Reading mutations in a minibinder against UPF0102 protein CD630_12710

Target, UPF0102 protein CD630_12710 or a domain of it: MNNKEKGDFGEKVAVNYLLSKGAKILEKNYRLKIGEIDIIAKMEDEIIFVEVKSRSNIKFGYPCESVSFKKRKKIIGVASYYIIKNNLNNTPIRFDVIEVYLLEKRINHIMNAF

Starting binder, 74 residues: MSKKKLTPEEKAREARGPFDLLRSLVKVNAEELPKILKNYEKNGKFTAEEEKIIIDFSKEFAKYVNAIKEILER

Modelled complex:
């Protein structure tokens, strides 16, 4: 499975996970010139901006790589635009990371990752 | 048009989005900015990449703080 196929499958897994937790999916692959957000969801009264990281856990001893500083800055900027565009200024928000382990078929949901 | 006077509870609710954005912006920059400032104390100048990081942070910080300020002044 190439990187694009891993990413696409990982995002499907993350969407299904969020749905199983009672989330509503508002956007998938929300793209602007300045960056993109993989999933925008609503859970209870909170808007969740989600970055999905797909992993093949085949290399011994390698740690999970975090979302880069540059990527996190872009996600915040895109989220700011989304909030203004949709009149969501009075809504709590957070930034989550969902790690998908493709071979183990499990996820790690990191709430308030940044 | 006309501004509505807000209770403290209404101000907190109206400011929640900008506040959450500000919190995340600060969290993301919490390690990088102190390193840049420490280098400035030693070197008396910033690199081009450091300048961009500071400028980007300043623009986003001002945006969220000004949004909060406008709500608090109501």
């Amino acid at each position: 499975m190439n990187n694009k196929e891993k990413g696409d499958f990982g995002e499907k897994v993350a969407v299904n996970y969020l749905l199983s937790k009672g989330a509503k999916i508002l956007e998938k692959n929300y793209r602007l010139k300045i960056g993109e957000i993989d999933i925008i969801a609503k859970m209870e009264d909170e808007i969740i901006f989600v970055e999905v990281k797909s992993r093949s856990n085949i290399k011994f001893g390698y740690p999970c790589e975090s979302v880069s500083f540059k990527k996190r800055k872009k996600i915040i900027g895109v989220a700011s635009y989304y909030i203004i565009k949709n009149n969501l200024n009075n809504t709590p928000i957070r930034f989550d990371v969902i790690e998908v382990y493709l071979l183990e078929k499990r996820i790690n949901h990191i709430m308030n990752a940044f | 048009m006309s501004k509505k006077k807000l209770t403290p509870e209404e101000k907190a609710r109206e400011a929640r989005g900008p506040f959450d954005l500000l919190r995340s912006l600060v969290k993301v920059n919490a390690e990088e900015l102190p390193k840049i400032l420490k280098n400035y104390e030693k070197n008396g100048k910033f690199t081009a990449e450091e300048e961009k990081i500071i400028i980007d942070f300043s623009k986003e910080f001002a945006k969220y703080v000004n949004a909060i300020k406008e709500i608090l002044e109501r």

The site combines a target helix bearing Phe69, Arg72, Lys73, Ile76, Ser80 and Ile83, strand residues Ile93 and Phe95, and loops spanning Asn89 to Pro92 and Asn112 to Phe114. The binder meets it mainly with its first helix, supported by its second. All structures and outcomes here are computed, and none has been tested by experiment. Mutations are always in the binder, and each mutant is compared with the parent, the best design so far.

Problem: Binder Ala15, in the first helix, only grazes the target's Asn89. What does A15E do?

Solution: Predicted affinity is lower. The glutamate brushes the target's Thr91 and Pro92 without finding a charged partner, though such faint contacts do not really explain the loss.

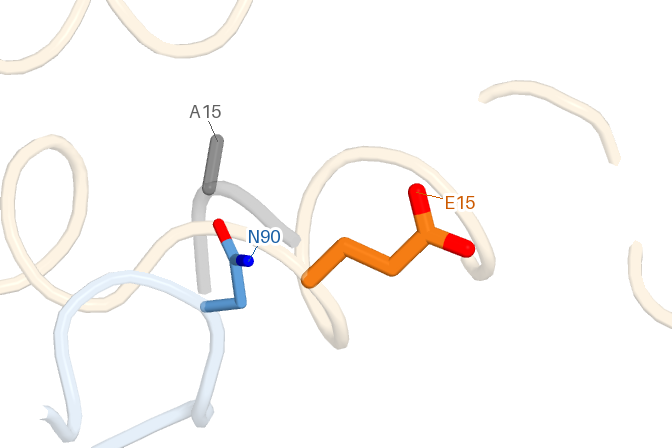
A15E near target Asn90, with the old side chain gray, the new one orange and target residues blue. Here and below, any dashes link polar atoms that lie close in one sampled model; only those that persist from model to model count as bonds in the text.

Problem: Binder Val28 sits against the target's Phe69, Arg72, Ile76 and Phe114, while Lys63, in the second helix, hydrogen-bonds to target Ser80. How does V28Q + K63Q fare?

Solution: It is far less likely to bind, by the model, and has no reliable placement on the target. A polar amide probably suits the largely nonpolar surroundings of position 28 poorly, but either mutation could be responsible.

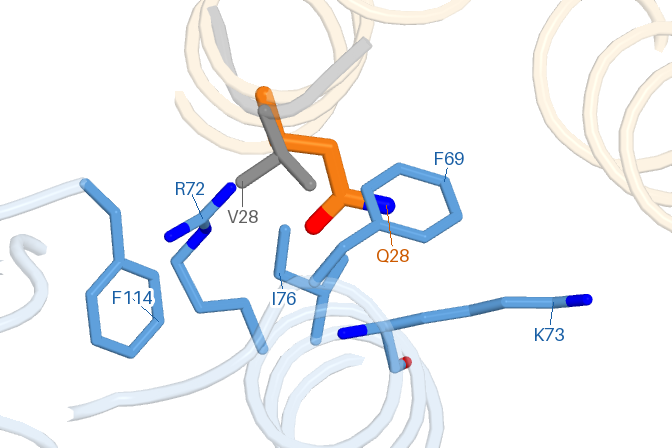
V28Q with target Phe69, Arg72, Lys73, Ile76 and Phe114.

Problem: Binder Ser24 lies against the target's Ile76 and Phe95 and hydrogen-bonds to the backbone of its Phe114. What follows from S24R?

Solution: The mutation is predicted to weaken binding greatly, and the pose becomes uncertain. A long, charged arginine likely cannot fit where a small hydroxyl group was tucked in.

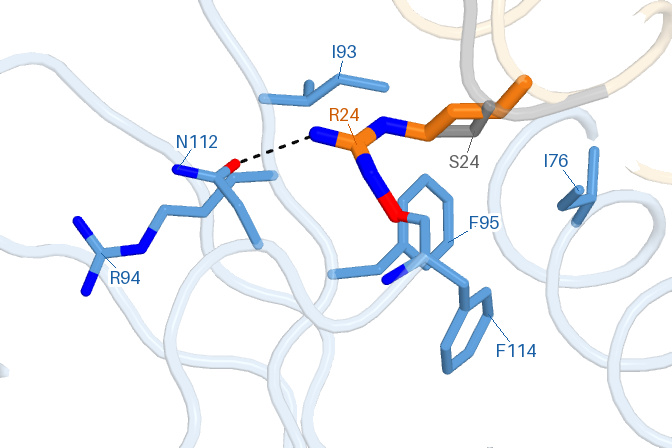
S24R among target Ile76, Phe95, Asn112 and Phe114.

Problem: Binder Lys27 rests on the target's Phe114 and hydrogen-bonds to the backbone of its Asn112. What is the effect of K27Y?

Solution: Predicted affinity is much lower. Tyrosine still touches Phe114, but the hydrogen bond is gone. Lysine offers a flexible hydrocarbon stem with a donor at its tip, a combination that a rigid ring apparently cannot replace here.

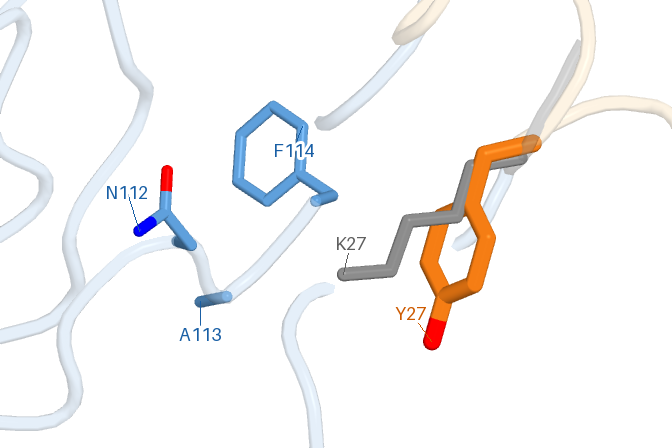
K27Y beside target Asn112, Ala113 and Phe114.

Problem: Binder Gly17 makes a backbone-to-backbone hydrogen bond with the target's Asn89. How does G17D compare?

Solution: It is expected to reduce affinity sharply, and no dependable pose emerges. With the two backbones so close, aspartate may crowd the loop or place a charge where water cannot easily reach it.

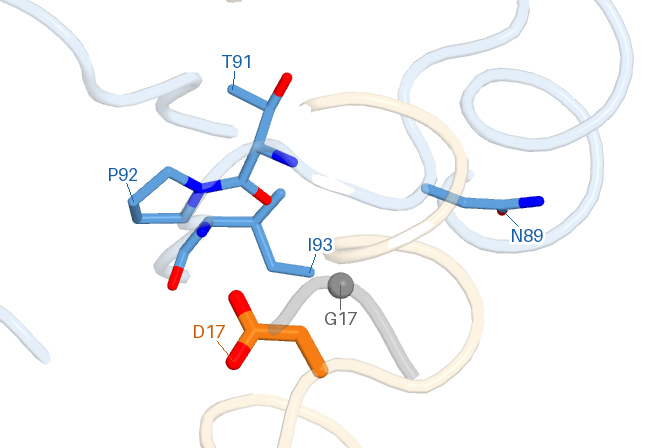
G17D with target Asn89, Thr91, Pro92 and Ile93.

Problem: Binder Leu21 nestles among the target's Ser80, Ile83, Ile93 and Phe95. What happens with L21S?

Solution: By the model, this mutant is much less likely to bind, and its position on the target is unresolved. Serine is short and polar, so it probably leaves this hydrophobic pocket unfilled.

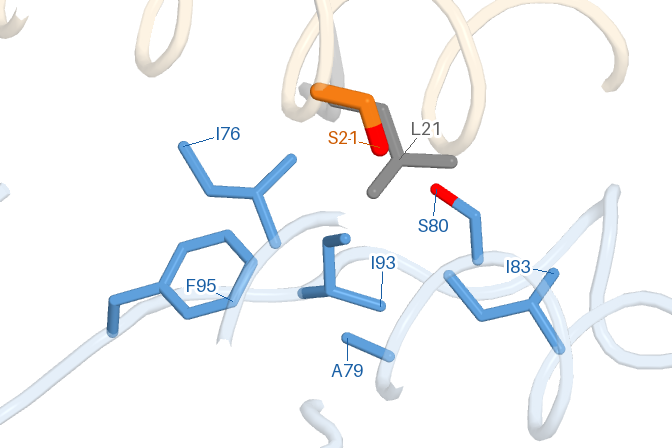
L21S with target Ser80, Ile83, Ile93 and Phe95.

Problem: Binder Asp56, in the second helix, forms a salt bridge with the target's Lys73. What does D56K do?

Solution: It is predicted to weaken binding. The new lysine makes no lasting contact with the target. Reversing the charge removes the salt bridge and may add repulsion from Lys73.

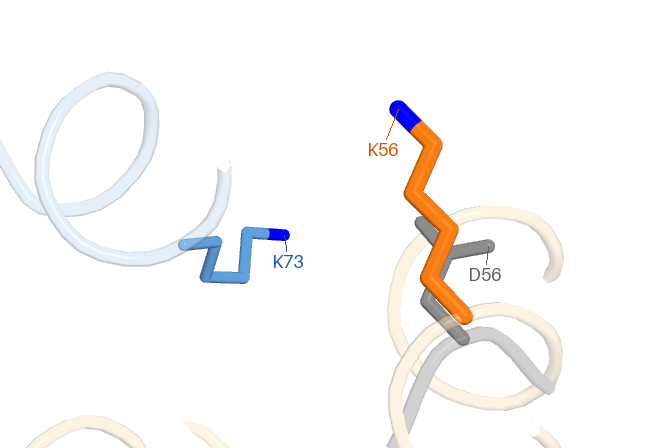
D56K and target Lys73.

Problem: Binder Arg23 skims the target's Ile93 and Asn112, and Glu32 leans on its Phe69. How does R23V + E32F fare?

Solution: Predicted affinity is lower. Val23 has no consistent target contact, while Phe32 still lies against Phe69. Pairing aromatic rings can be favorable, but it brings no net gain here, and the effects of the two mutations cannot be separated.

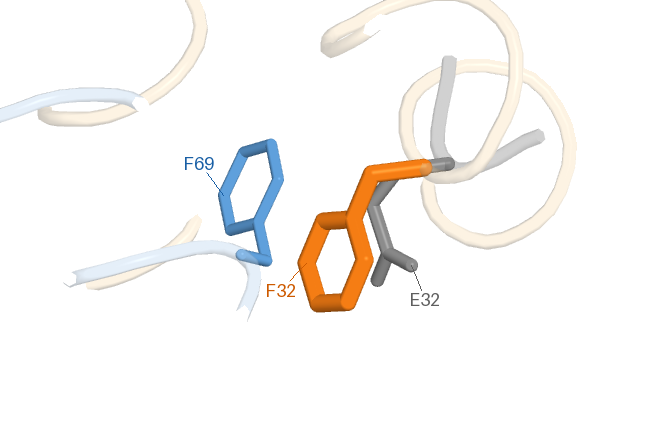
E32F beside target Phe69.

Problem: Binder Arg13 lightly touches the target's Asn89 and Asn90. What comes of R13K?

Solution: Predicted affinity is essentially unchanged, and the parent stays. Lysine grazes Asn90 and preserves the positive charge, which probably suffices at the rim of the interface.

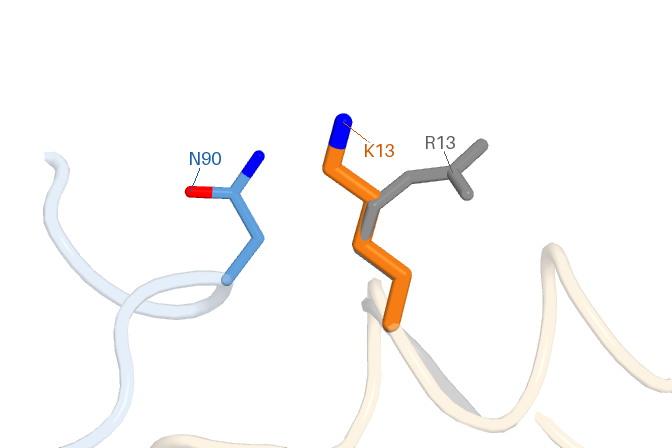
R13K near target Asn90.

Problem: Binder Glu14 brushes the target's Asn89 and Asn90, and Glu32 lies against its Phe69. What is the result of E14H + E32N?

Solution: The pair is expected to reduce affinity. His14 settles against Asn90 and Asn32 keeps the Phe69 contact, so the contacts leave the decline unexplained. Both mutations remove a negative charge and a good helix former, and either might matter.

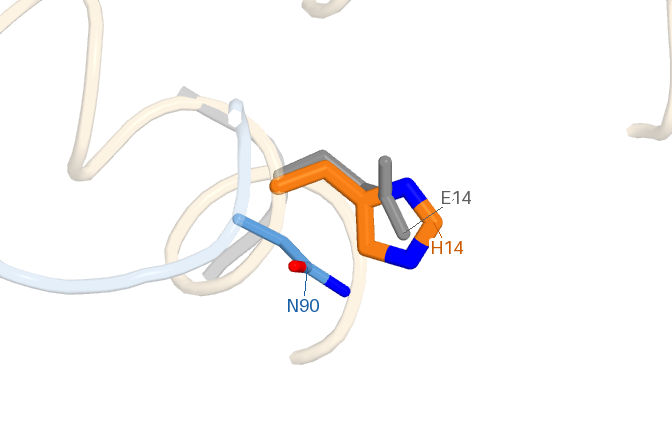
E14H beside target Asn90.

Problem: Binder Asp20 touches the target's Ile93 and hydrogen-bonds to its backbone. Binder Lys27 bonds to the backbone of target Asn112 and rests on target Phe114. What does D20W + K27F do?

Solution: This mutant is far less likely to bind, by the model, and cannot be placed with confidence. Large rings replace side chains that bonded to the target's backbone. K27Y has already suggested that a ring suits position 27 poorly, so the share due to Trp20 is unknown.

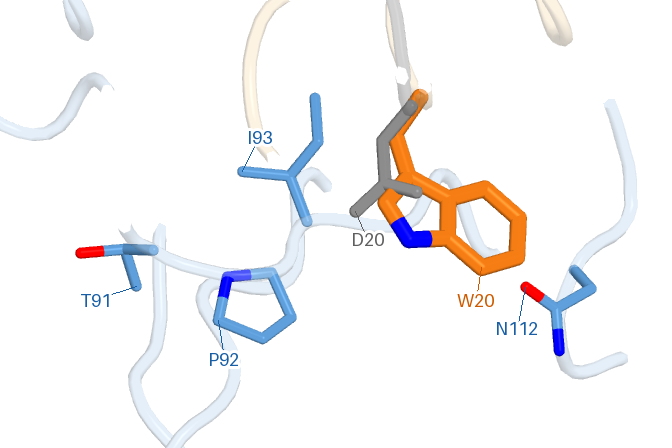
D20W with target Thr91, Pro92, Ile93 and Asn112.

Problem: Binder Arg16 lies along the target's Thr91 and Pro92. How does R16K compare?

Solution: Predicted binding is about the same, and the parent is retained. Lysine keeps the Pro92 contact but not Thr91, and binder Pro18 comes away from target Asn89. Either long, basic side chain seems able to cover this loop.

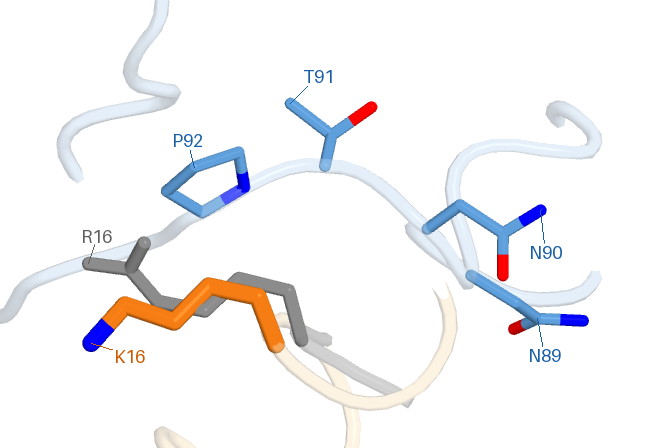
R16K with target Asn89, Asn90, Thr91 and Pro92.

Problem: Binder Leu21 contacts the target's Ser80, Ile83, Ile93 and Phe95. What is the effect of L21F?

Solution: Predicted affinity is higher, and this mutant becomes the parent. Phenylalanine keeps those contacts and also reaches target Ala79, probably filling the pocket more completely. Binder Arg16 gains a salt bridge with target Glu46, and binder Tyr64 switches from packing against target Ser80 to hydrogen-bonding with it. Binder Gly17 and Pro18, meanwhile, loosen their hold on target Asn89.

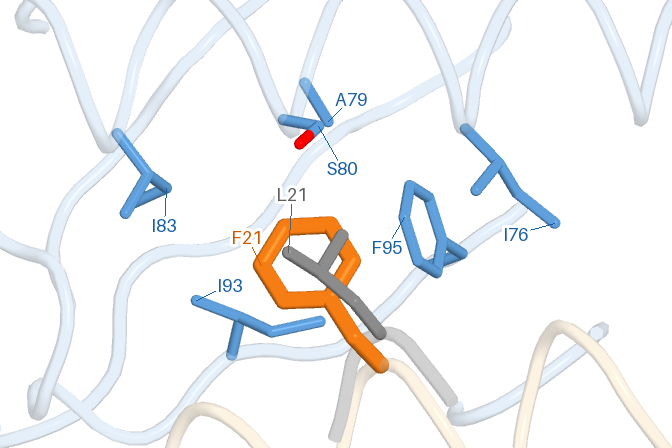
L21F among target Ala79, Ser80, Ile83, Ile93 and Phe95.

Problem: Binder Gly17 now only skims the target from Asn89 to Ile93, and Lys63 hydrogen-bonds to target Ser80. How does G17A + K63F fare?

Solution: The pair is predicted to strengthen binding, and both mutations join L21F in the new parent. Ala17 sits against target Asn89 and restores the backbone hydrogen bond, while Phe63 meets target Ile84. Binder Arg16 gives up Glu46 to bond with the Asn89 backbone and touch Thr91, and binder Pro18 returns to Asn89. A methyl group may steady the helix while fitting where aspartate could not, and the ring adds nonpolar contact, but neither mutation can be credited alone.

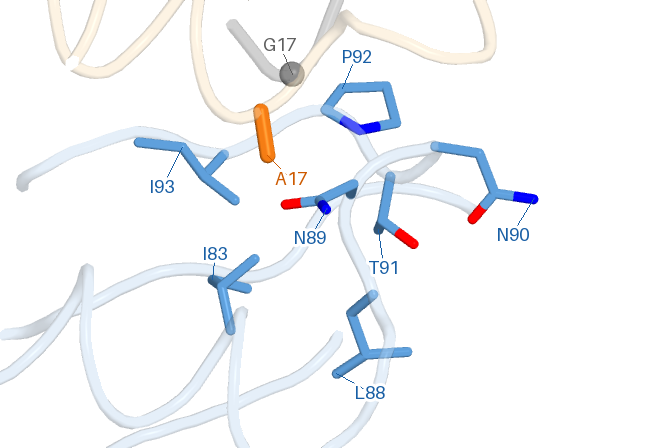
G17A with target Ile83, Leu88, Asn89 and Ile93.

Problem: Binder Phe57, in the second helix, has no persistent contact with the target. What follows from F57L?

Solution: Predicted affinity is much lower. Leucine makes no lasting target contact either, yet the interface shifts. Binder Leu25, Val28 and Asn29 engage target Lys73, Asn29 leaves target Phe69, and binder Arg16 loses target Asn89 and Thr91. Phe57 may support the binder's own core and so hold its helices in position.

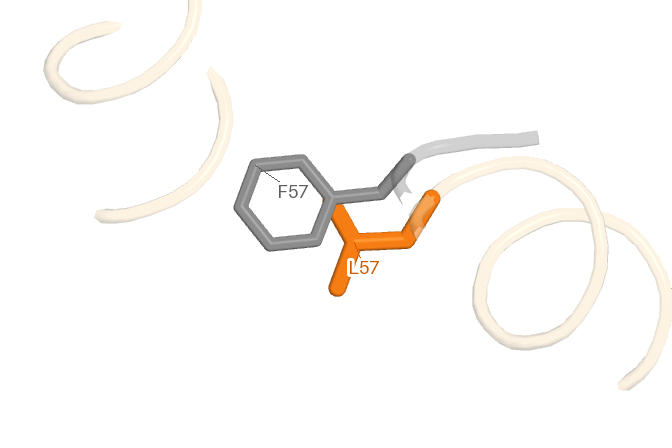
F57L, with no target residue near enough to be drawn.

Problem: Binder Asn29 rests on the target's Phe69, while Asn43 makes no regular target contact. What does N29S + N43R do?

Solution: It is expected to reduce affinity. Ser29 hardly reaches Phe69, and Arg43 finds no stable partner on the target. Binder Leu25 and Val28 gain contact with target Lys73, but binder Asp56 loses its salt bridge there, and binder Arg16 lets go of target Asn89 and Thr91. These losses may contribute, though which mutation causes them is unclear.

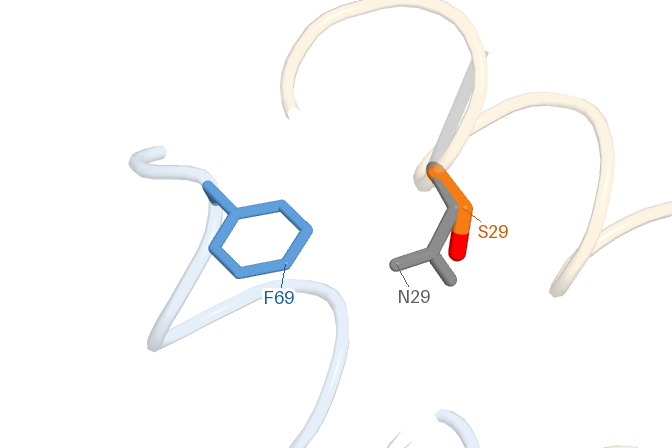
N29S beside target Phe69.

Problem: In the parent, binder Phe21 touches the target's Phe49, Ala79, Ser80, Ile83, Ile93 and Phe95, and Asn29 touches its Phe69. What comes of F21L + N29S?

Solution: Predicted affinity is about level with the parent, which stays. Leu21 misses Phe49 and Ala79, Ser29 only grazes Phe69, and the binder's Asp56 salt bridge and Tyr64 hydrogen bond disappear. New packing of binder Ala17, Ser24 and Leu25 on target Ile83, Ile76 and Lys73, respectively, may compensate. The advantage of phenylalanine over leucine thus seems to depend on the rest of the binder.

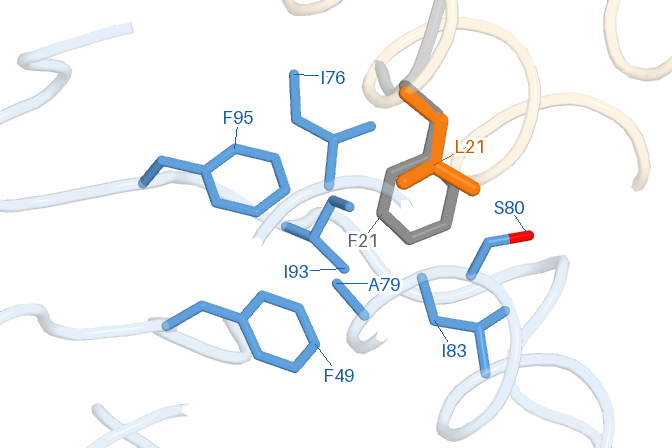
F21L among target Phe49, Ala79, Ser80, Ile83, Ile93 and Phe95.

Problem: Binder Phe21 occupies the pocket lined by the target's Phe49, Ala79, Ser80, Ile83, Ile93 and Phe95. How does F21Y compare?

Solution: It is predicted to weaken binding greatly. Tyrosine hydrogen-bonds to the backbone of target Ile76 and touches Ile76, Ser80 and Ile93, but loses Phe49, Ala79, Ile83 and Phe95. Binder Asn29 also leaves target Phe69. The hydroxyl probably displaces the ring from its nonpolar seat, at a cost the new bond cannot repay.

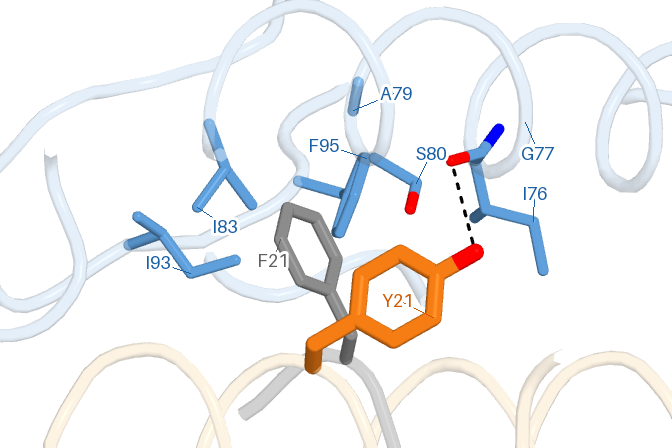
F21Y with target Ile76, Ala79, Ser80, Ile83, Ile93 and Phe95.

Problem: Binder Pro18 sits against the target's Asn89. What happens with P18S?

Solution: Predicted affinity barely moves, and the parent is kept. Serine makes no sustained target contact, binder Arg16 loses target Asn89 and Thr91, and binder Phe21 loses target Phe49. However, binder Arg23 bonds to the backbone of target Ile93, and binder Leu25 and Val28 reach target Lys73, which may offset the losses.

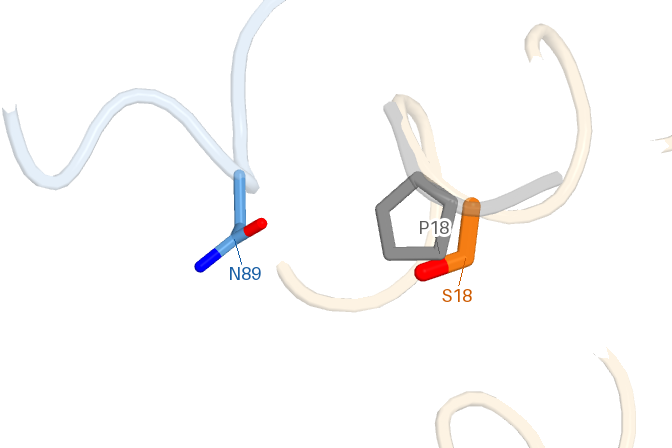
P18S near target Asn89.

The best design overall carries G17A + L21F + K63F. Its modelled interface is confident, and its predicted affinity is much higher than that of the starting binder.

Final binder: MSKKKLTPEEKAREARAPFDFLRSLVKVNAEELPKILKNYEKNGKFTAEEEKIIIDFSKEFAFYVNAIKEILER

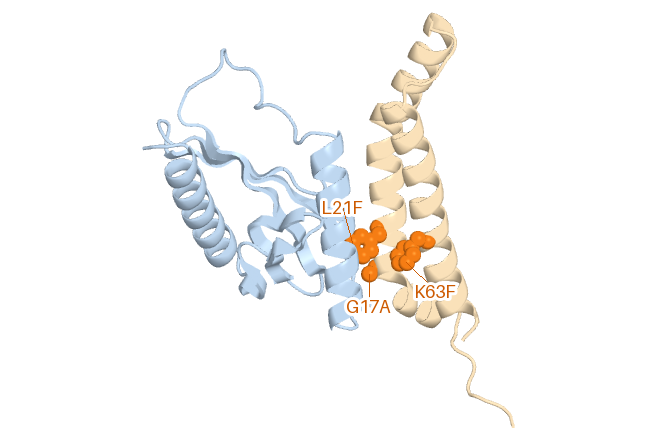
The whole final complex, with the target pale blue, the binder pale orange and the side chains that differ from the start as orange spheres.

Against this target, the predictions favor a large, wholly nonpolar side chain at binder position 21, in the pocket around target Ile83, Ile93 and Phe95. Phenylalanine serves well and leucine can match it in some settings, whereas serine and tyrosine fare badly. They favor small residues where the binder comes close, with Ala17 at the target's Asn89 loop and Ser24 beside its Phe95 and Phe114. The best design also places nonpolar Val28 between target Phe69, Ile76 and Phe114, and Phe63 on target Ile84, although neither position was changed alone.

Around that core, the predictions favor polar side chains that bond to the target's backbone, Lys27 to Asn112 and probably Asp20 to Ile93. They also favor negative charge facing the target's basic helix, where binder Asp56 and Glu60 pair with Lys73 and binder Glu31 with Arg72. Binder Phe57 is worth keeping for its likely structural role, while positions 13, 16 and 18 tolerate modest changes. The changes to avoid, by the model, are charged side chains at 17 and 24, glutamate at 15, an aromatic ring at 27, a hydroxyl at 21 and a positive charge at 56.